The starting design is a 94-residue minibinder that lies with its fourth helix against loops and helices of the target, a DUF3828 domain-containing protein from Paraburkholderia.

Target sequence: MRRLISTFVLALSALMFSHPGFGAESQNTAESQVSAFYTWFMKHDNDTTYPLREPAIEQYVAKDTIARLKDEYARSGPPGDVDYFLKVQDYDTQDWLTHIKTHHAIDLNGVTVVPVTFGSKDQVSVLVFMRKIGGQWRITKVDDTRDYK

Starting design: MLSKEEALYKSMRLLVKVKKLGPSDEEGRAAFLEAWKIMYPLVRSLGNEEKIRFLENLYRLYKAGELTKFDIFAFMKMIRGMMRREGLSFNDNQ

The two are predicted to dock like this:
């Protein structure tokens, strides 16, 4: 009796550990991948670090996009003097980390776009362009939502 | 001699000049070094090991002639973060 109960508990424990997490990050959707990216980004973005320089960015952003961004940053600095992925110079990290809102992905004739809104106040929104590369959704471009100037 | 606030603003103005001229330009290199000489003692006096190592790495790149505009932006970002915690702001895009 006691040995059967212990075996059952261990099997349940192994099953619980083998299941994907219940969070959105365990799903391989464009939306969940973008949410995971910006969570990772904001956790690794501080005064002396730059997520674009972190090797782990390859888990989220297409290699060609990373290479082109690093080259442009080196030659000219970030476009518009803002972070490429957030489209701002400064942000409230604590507020934004708990307020990353992904909207439903939009399929535009083979181009996948995830709209994202940051923050609970003074919100900023971006459009995240993605492709599935090697079975994983990868960011290929980020645009702001500012009017034409 | 400079106050913390004066050091932060002066360094940012110098780095705007470096951004415009480029880190390989003679005047750009001089402006970079001046900003570095202001910021390095300040960061050391505050005892922030990560910022100390960051600035020492920038000096290594400066001496090697390997600074890029990415490095200038990264330096400005560090200073912006320090300014934000002091309730200060700097806008170089107007």
């Amino acid at each position: 009796m006691r040995r059967l109960i212990s075996t059952f508990v261990l099997a349940l424990s192994a099953l619980m550990f083998s299941h994907p997490g219940f969070g959105a990050e365990s799903q391989n959707t464009a939306e969940s991948q973008v949410s995971a990216f910006y969570t990772w980004f904001m956790k690794h973005d501080n005064d002396t670090t730059y997520p674009l320089r972190e090797p782990a960015i390859e888990q989220y952003v297409a290699k060609d996009t990373i290479a082109r961004l690093k080259d442009e940053y080196a030659r000219s600095g970030p476009p518009g003097d803002v972070d490429y992925f957030l489209k701002v110079q400064d942000y409230d990290t604590q507020d934004w980390l708990t307020h990353i809102k992904t909207h439903h992905a939009i399929d535009l004739n083979g181009v996948t776009v995830v709209p994202v809104t940051f923050g609970s106040k003074d919100q900023v929104s971006v459009l995240v362009f993605m492709r599935k590369i090697g079975g994983q959704w990868r960011i290929t471009k980020v645009d702001d939502t500012r009017d034409y100037k | 001699m400079l106050s913390k606030e004066e050091a932060l603003y002066k360094s940012m103005r110098l780095l705007v000049k470096v951004k415009k001229l480029g880190p390989s330009d003679e005047e750009g290199r001089a402006a970079f070094l001046e900003a570095w000489k202001i910021m390095y003692p300040l960061v050391r006096s505050l005892g922030n090991e990560e910022k100390i190592r960051f600035l020492e790495n920038l000096y290594r790149l400066y001496k090697a002639g390997e600074l890029t505009k990415f490095d200038i932006f990264a330096f400005m970002k560090m200073i912006r973060g320090m300014m934000r915690r002091e309730g200060l702001s700097f806008n170089d895009n107007q």

On helix 4, the binder's F70, F73 and A74 gather around target Y50, while D71, K77 and R85 form salt bridges with target R53, D45 and D47, respectively. From helix 3, binder K51 and F54 reach the target loop carrying D47 and T48. All structures and binding effects here are computed, not measured. Each candidate is made from, and compared with, the template, meaning the best design so far.

Problem: What does K51N, in helix 3, do?

Solution: It is predicted to weaken binding, so the template stays. Binder K51 rests against target D47 and T48 and forms a salt bridge with D47. The shorter, neutral asparagine only grazes them, suggesting that charge and reach matter here.

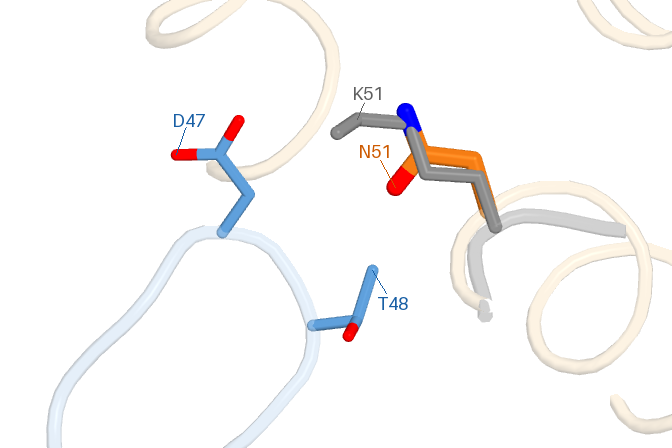
K51N beside target D47 and T48, with the old side chain gray, the new one orange and target residues blue. Here and below, any dashes link polar atoms that lie close in one sampled model; only those that persist from model to model count as bonds in the text.

Problem: How does K69E+F73L, in helix 4, fare?

Solution: The modelled interface deteriorates sharply, and the pair is dropped. Binder position 69 loses its backbone hydrogen bond to target A74 and its contacts with R75 and S76. Leucine at 73 touches target Y73 instead of Y50 and P78. The backbone bond from binder F70 to target Y73 also goes, and new contacts with target T48 and D90 apparently cannot compensate. Neither change can be blamed alone.

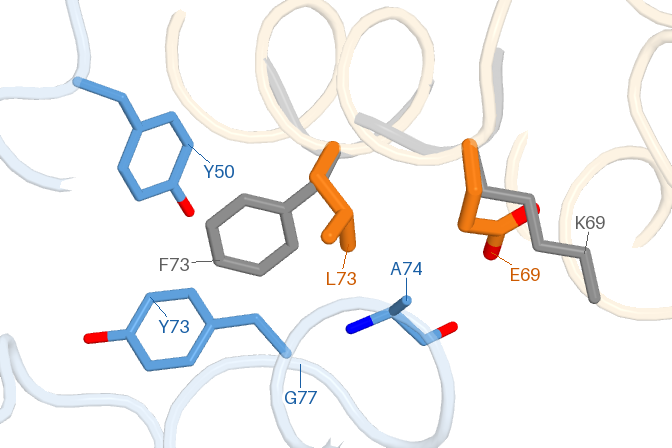
K69E+F73L near target Y50, Y73 and A74, with the old binder laid onto the new pose.

Problem: What follows from F70H, early in helix 4?

Solution: Predicted binding is about the same, and the template keeps F70. Histidine gives up target L52 but retains Y50, R53 and Y73, adding a hydrogen bond to R53. A flat, polar ring seems an adequate substitute.

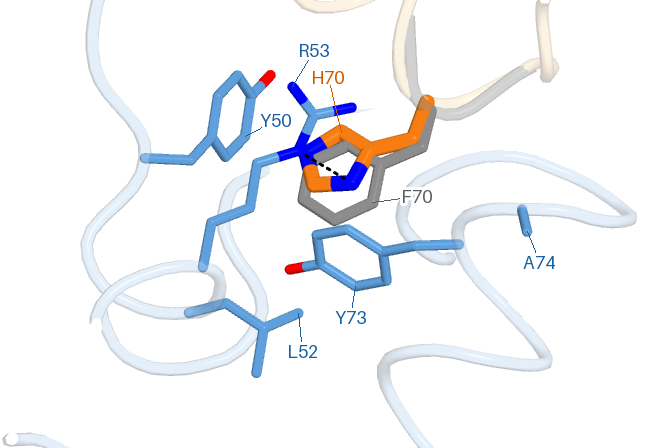
F70H among target Y50, L52, R53 and Y73.

Problem: Does F90Y, in the binder's tail, alter the prediction?

Solution: The predicted effect is neutral, and the change is not kept. Neither ring makes lasting contact with the target.

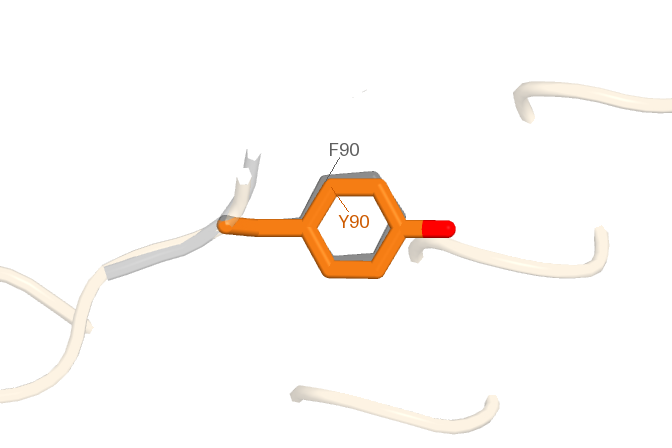
F90Y, with no target residue close enough to draw.

Problem: What happens with F54N+F73M, spanning helices 3 and 4?

Solution: This candidate is predicted to impair binding greatly and is set aside. Binder position 54 still touches target T48, while methionine at 73 keeps target P78 but trades Y50 for D81. Losing the ring contact with Y50 is a plausible cause, though the changes are not separated.

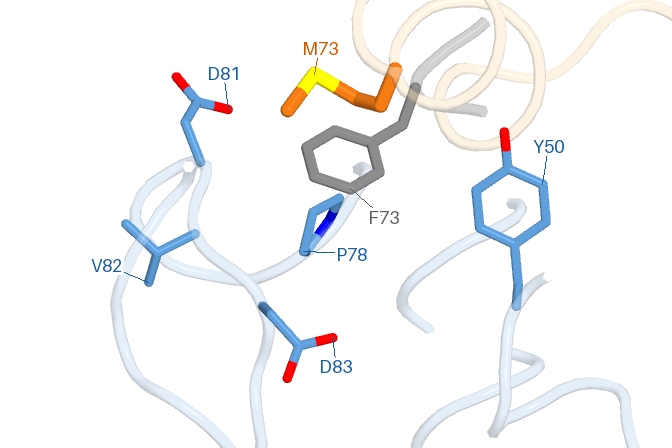
F73M near target Y50, P78 and D81.

Problem: How does the tail change F90E compare with the template?

Solution: The modelled interface holds level, so F90 stays. Glutamate just brushes target Q89, and binder D92 no longer sits near the like charge of target D81, without evident benefit.

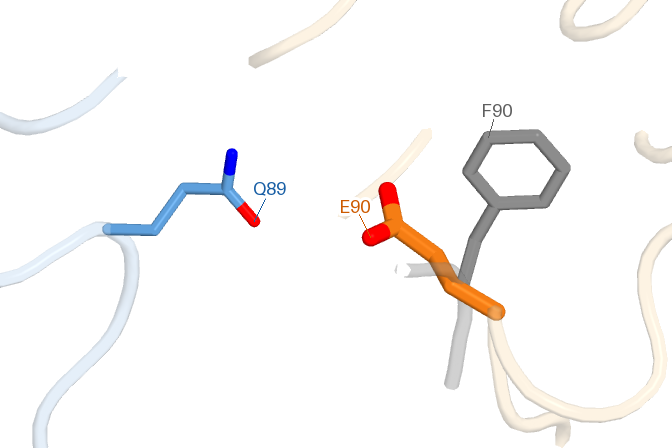
F90E beside target Q89.

Problem: What is the effect of F70L in helix 4?

Solution: It is expected to hurt badly and is discarded. Leucine holds on to target Y73 but loses Y50, L52 and R53, and the backbone bond between binder K69 and target A74 disappears. Hydrophobicity alone seems insufficient: a short, branched side chain may not span the surface that a ring covers.

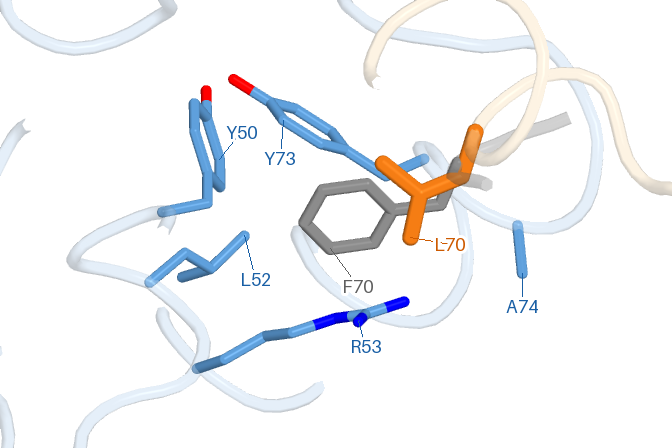
F70L with target Y50, L52, R53 and Y73.

Problem: Where does R85A, late in helix 4, leave the design?

Solution: Predicted binding hardly moves, and the template stands. Alanine loses the salt bridge to target D47, but binder R84 takes it over, which probably cushions the loss.

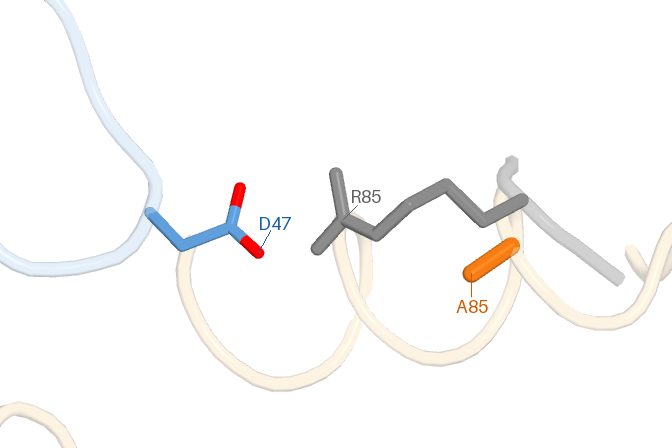
R85A near target D47.

Problem: What comes of F54E in helix 3?

Solution: It is expected neither to help nor to hurt, and is not adopted. Glutamate touches target T48 as phenylalanine does, and binder E50 gains a hydrogen bond to that threonine. The ring appears dispensable, which casts more suspicion on F73M in the earlier pair.

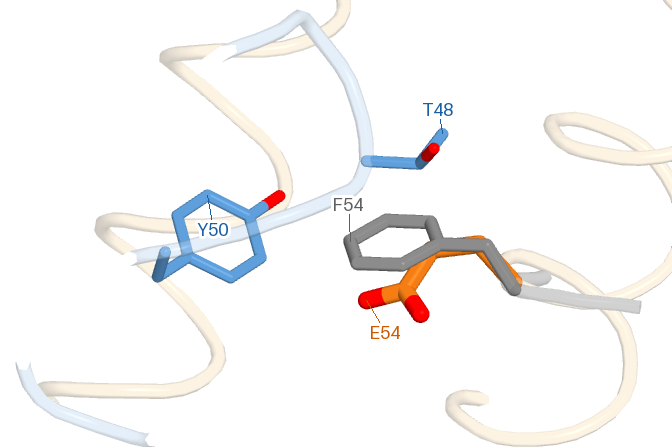
F54E beside target T48 and Y50.

Problem: How does T68F, in the loop before helix 4, turn out?

Solution: The predicted effect is strongly negative, so T68 remains. Threonine rests against target A74, whereas this candidate cannot be placed reliably on the target. The ring may be too bulky, but there are no dependable contacts to confirm that.

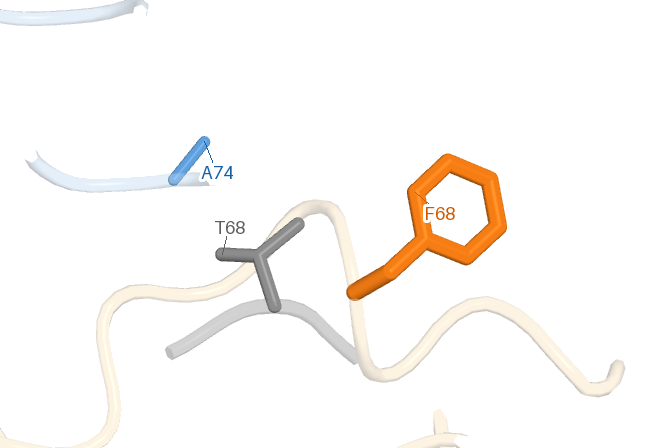
T68F near target A74, with the candidate laid onto the earlier design's pose.

Problem: What about N93T, near the binder's end?

Solution: The prediction is essentially unchanged, as is the template. Neither side chain engages the target steadily.

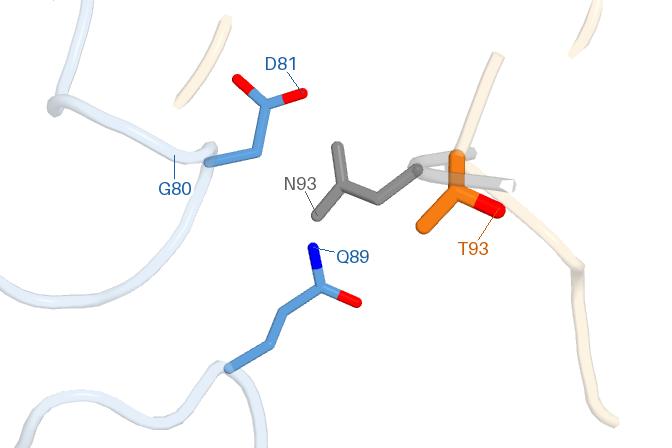
N93T with target G80, D81 and Q89.

Problem: What does G81R, in helix 4, do?

Solution: It is predicted to strengthen binding, and this candidate becomes the template. Glycine scarcely reaches target D47. Arginine lies against it, forms salt bridges with target D45 and D90, and donates a hydrogen bond to the D45 backbone. A long, positive side chain appears well matched to these acidic loops.

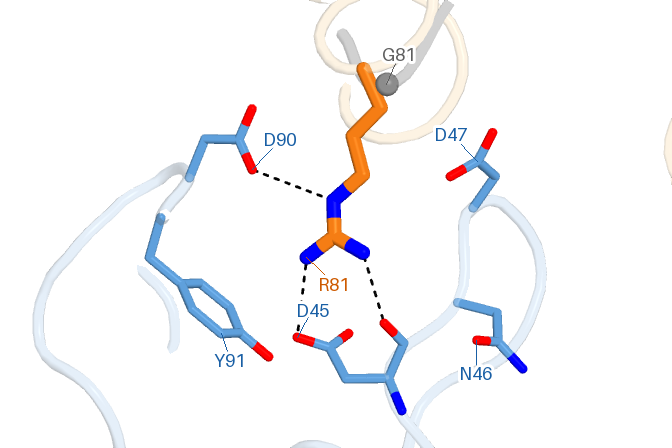
G81R among target D45, D47 and D90.

Problem: How does F70M+D92Q, in helix 4 and the tail, fare?

Solution: The modelled interface deteriorates, and neither change is kept. Methionine preserves the contacts of phenylalanine, while glutamine keeps the hydrogen bond to target Q89 and removes a like charge near target D81. Binder K77 does slip off target Y50, but the contacts do not clearly explain the result or single out either change.

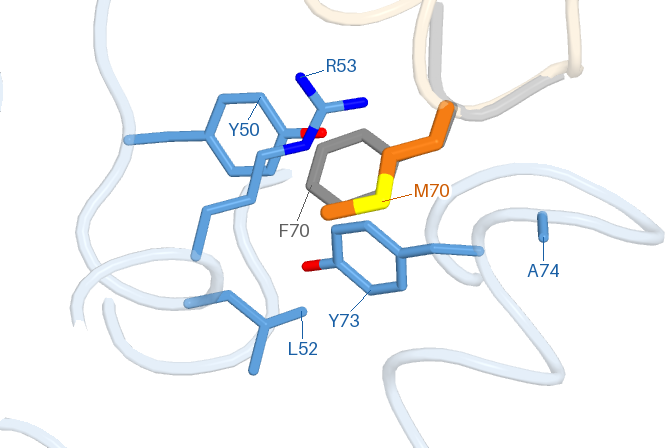
F70M among target Y50, L52, R53 and Y73.

Problem: What results from the loop change T68N?

Solution: No real shift in binding is predicted, and the template keeps threonine. Asparagine maintains the contact with target A74, consistent with a site that accepts small, polar side chains.

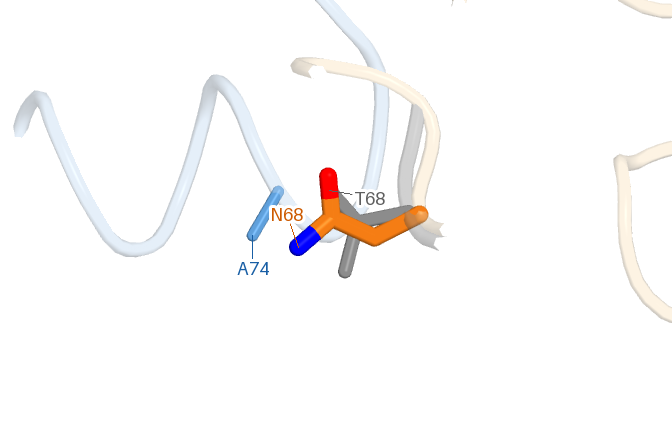
T68N beside target A74.

Problem: What happens with K69F+A74E, both in binder helix 4?

Solution: The pair is predicted to improve binding greatly and joins the template. Binder F69 keeps the backbone bond to target A74 and the contact with S76, and also lies against R75. Binder E74 stays against target Y50 and, unlike alanine, forms a salt bridge with R53, although the backbone hydrogen bond to Y50 goes. Elsewhere, binder M78 shifts from target T48 to D47, binder K19 sits less snugly against target D81, and binder R81 loses its bridge to target D90. Broader contact at 69 and charge pairing at 74 could both contribute, but their shares are unknown.

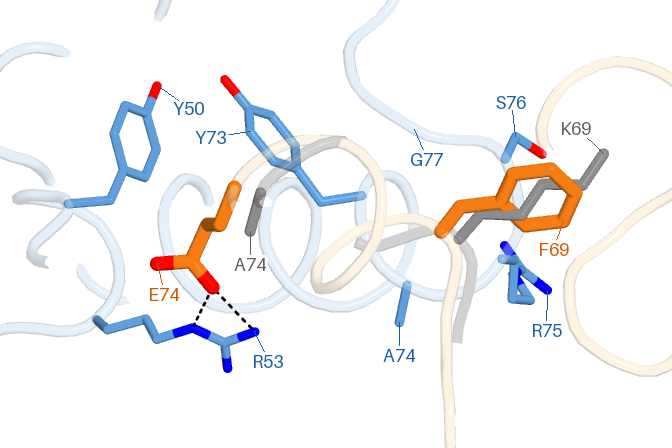
K69F+A74E with target Y50, R53, A74, R75 and S76.

The best design overall carries K69F+A74E+G81R. It is predicted to bind far better than the starting design, and its interface is modelled with confidence.

Final design: MLSKEEALYKSMRLLVKVKKLGPSDEEGRAAFLEAWKIMYPLVRSLGNEEKIRFLENLYRLYKAGELTFFDIFEFMKMIRRMMRREGLSFNDNQ

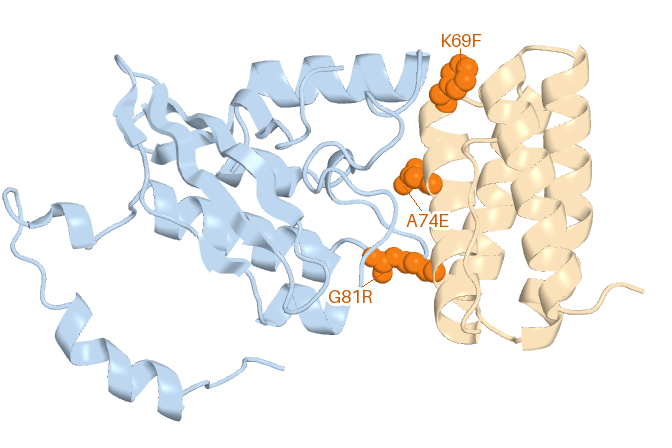
The whole final complex, with the target pale blue, the binder pale orange and the side chains of K69F+A74E+G81R as orange spheres.

Against this target, the predictions favor an aromatic center flanked by complementary charges. Binder positions 70 and 73 do best with rings against target Y50: phenylalanine or histidine at 70, and phenylalanine at 73, although 73 changes only in pairs. The backbone bonds from binder 69 and 70 to target A74 and Y73 also seem worth preserving.

Positive side chains are favored opposite the target's D45 and D47, most clearly lysine at binder 51 and arginine at 81, with the untested K77 alongside. Glutamate at binder 74, facing target R53, and phenylalanine at 69 are favored as a pair. Binder positions 54, 85, 90 and 93 tolerate the single changes tried. The predictions argue against a bulky ring at 68, a short, neutral residue at 51, and trading the rings at 70 or 73 for aliphatic side chains.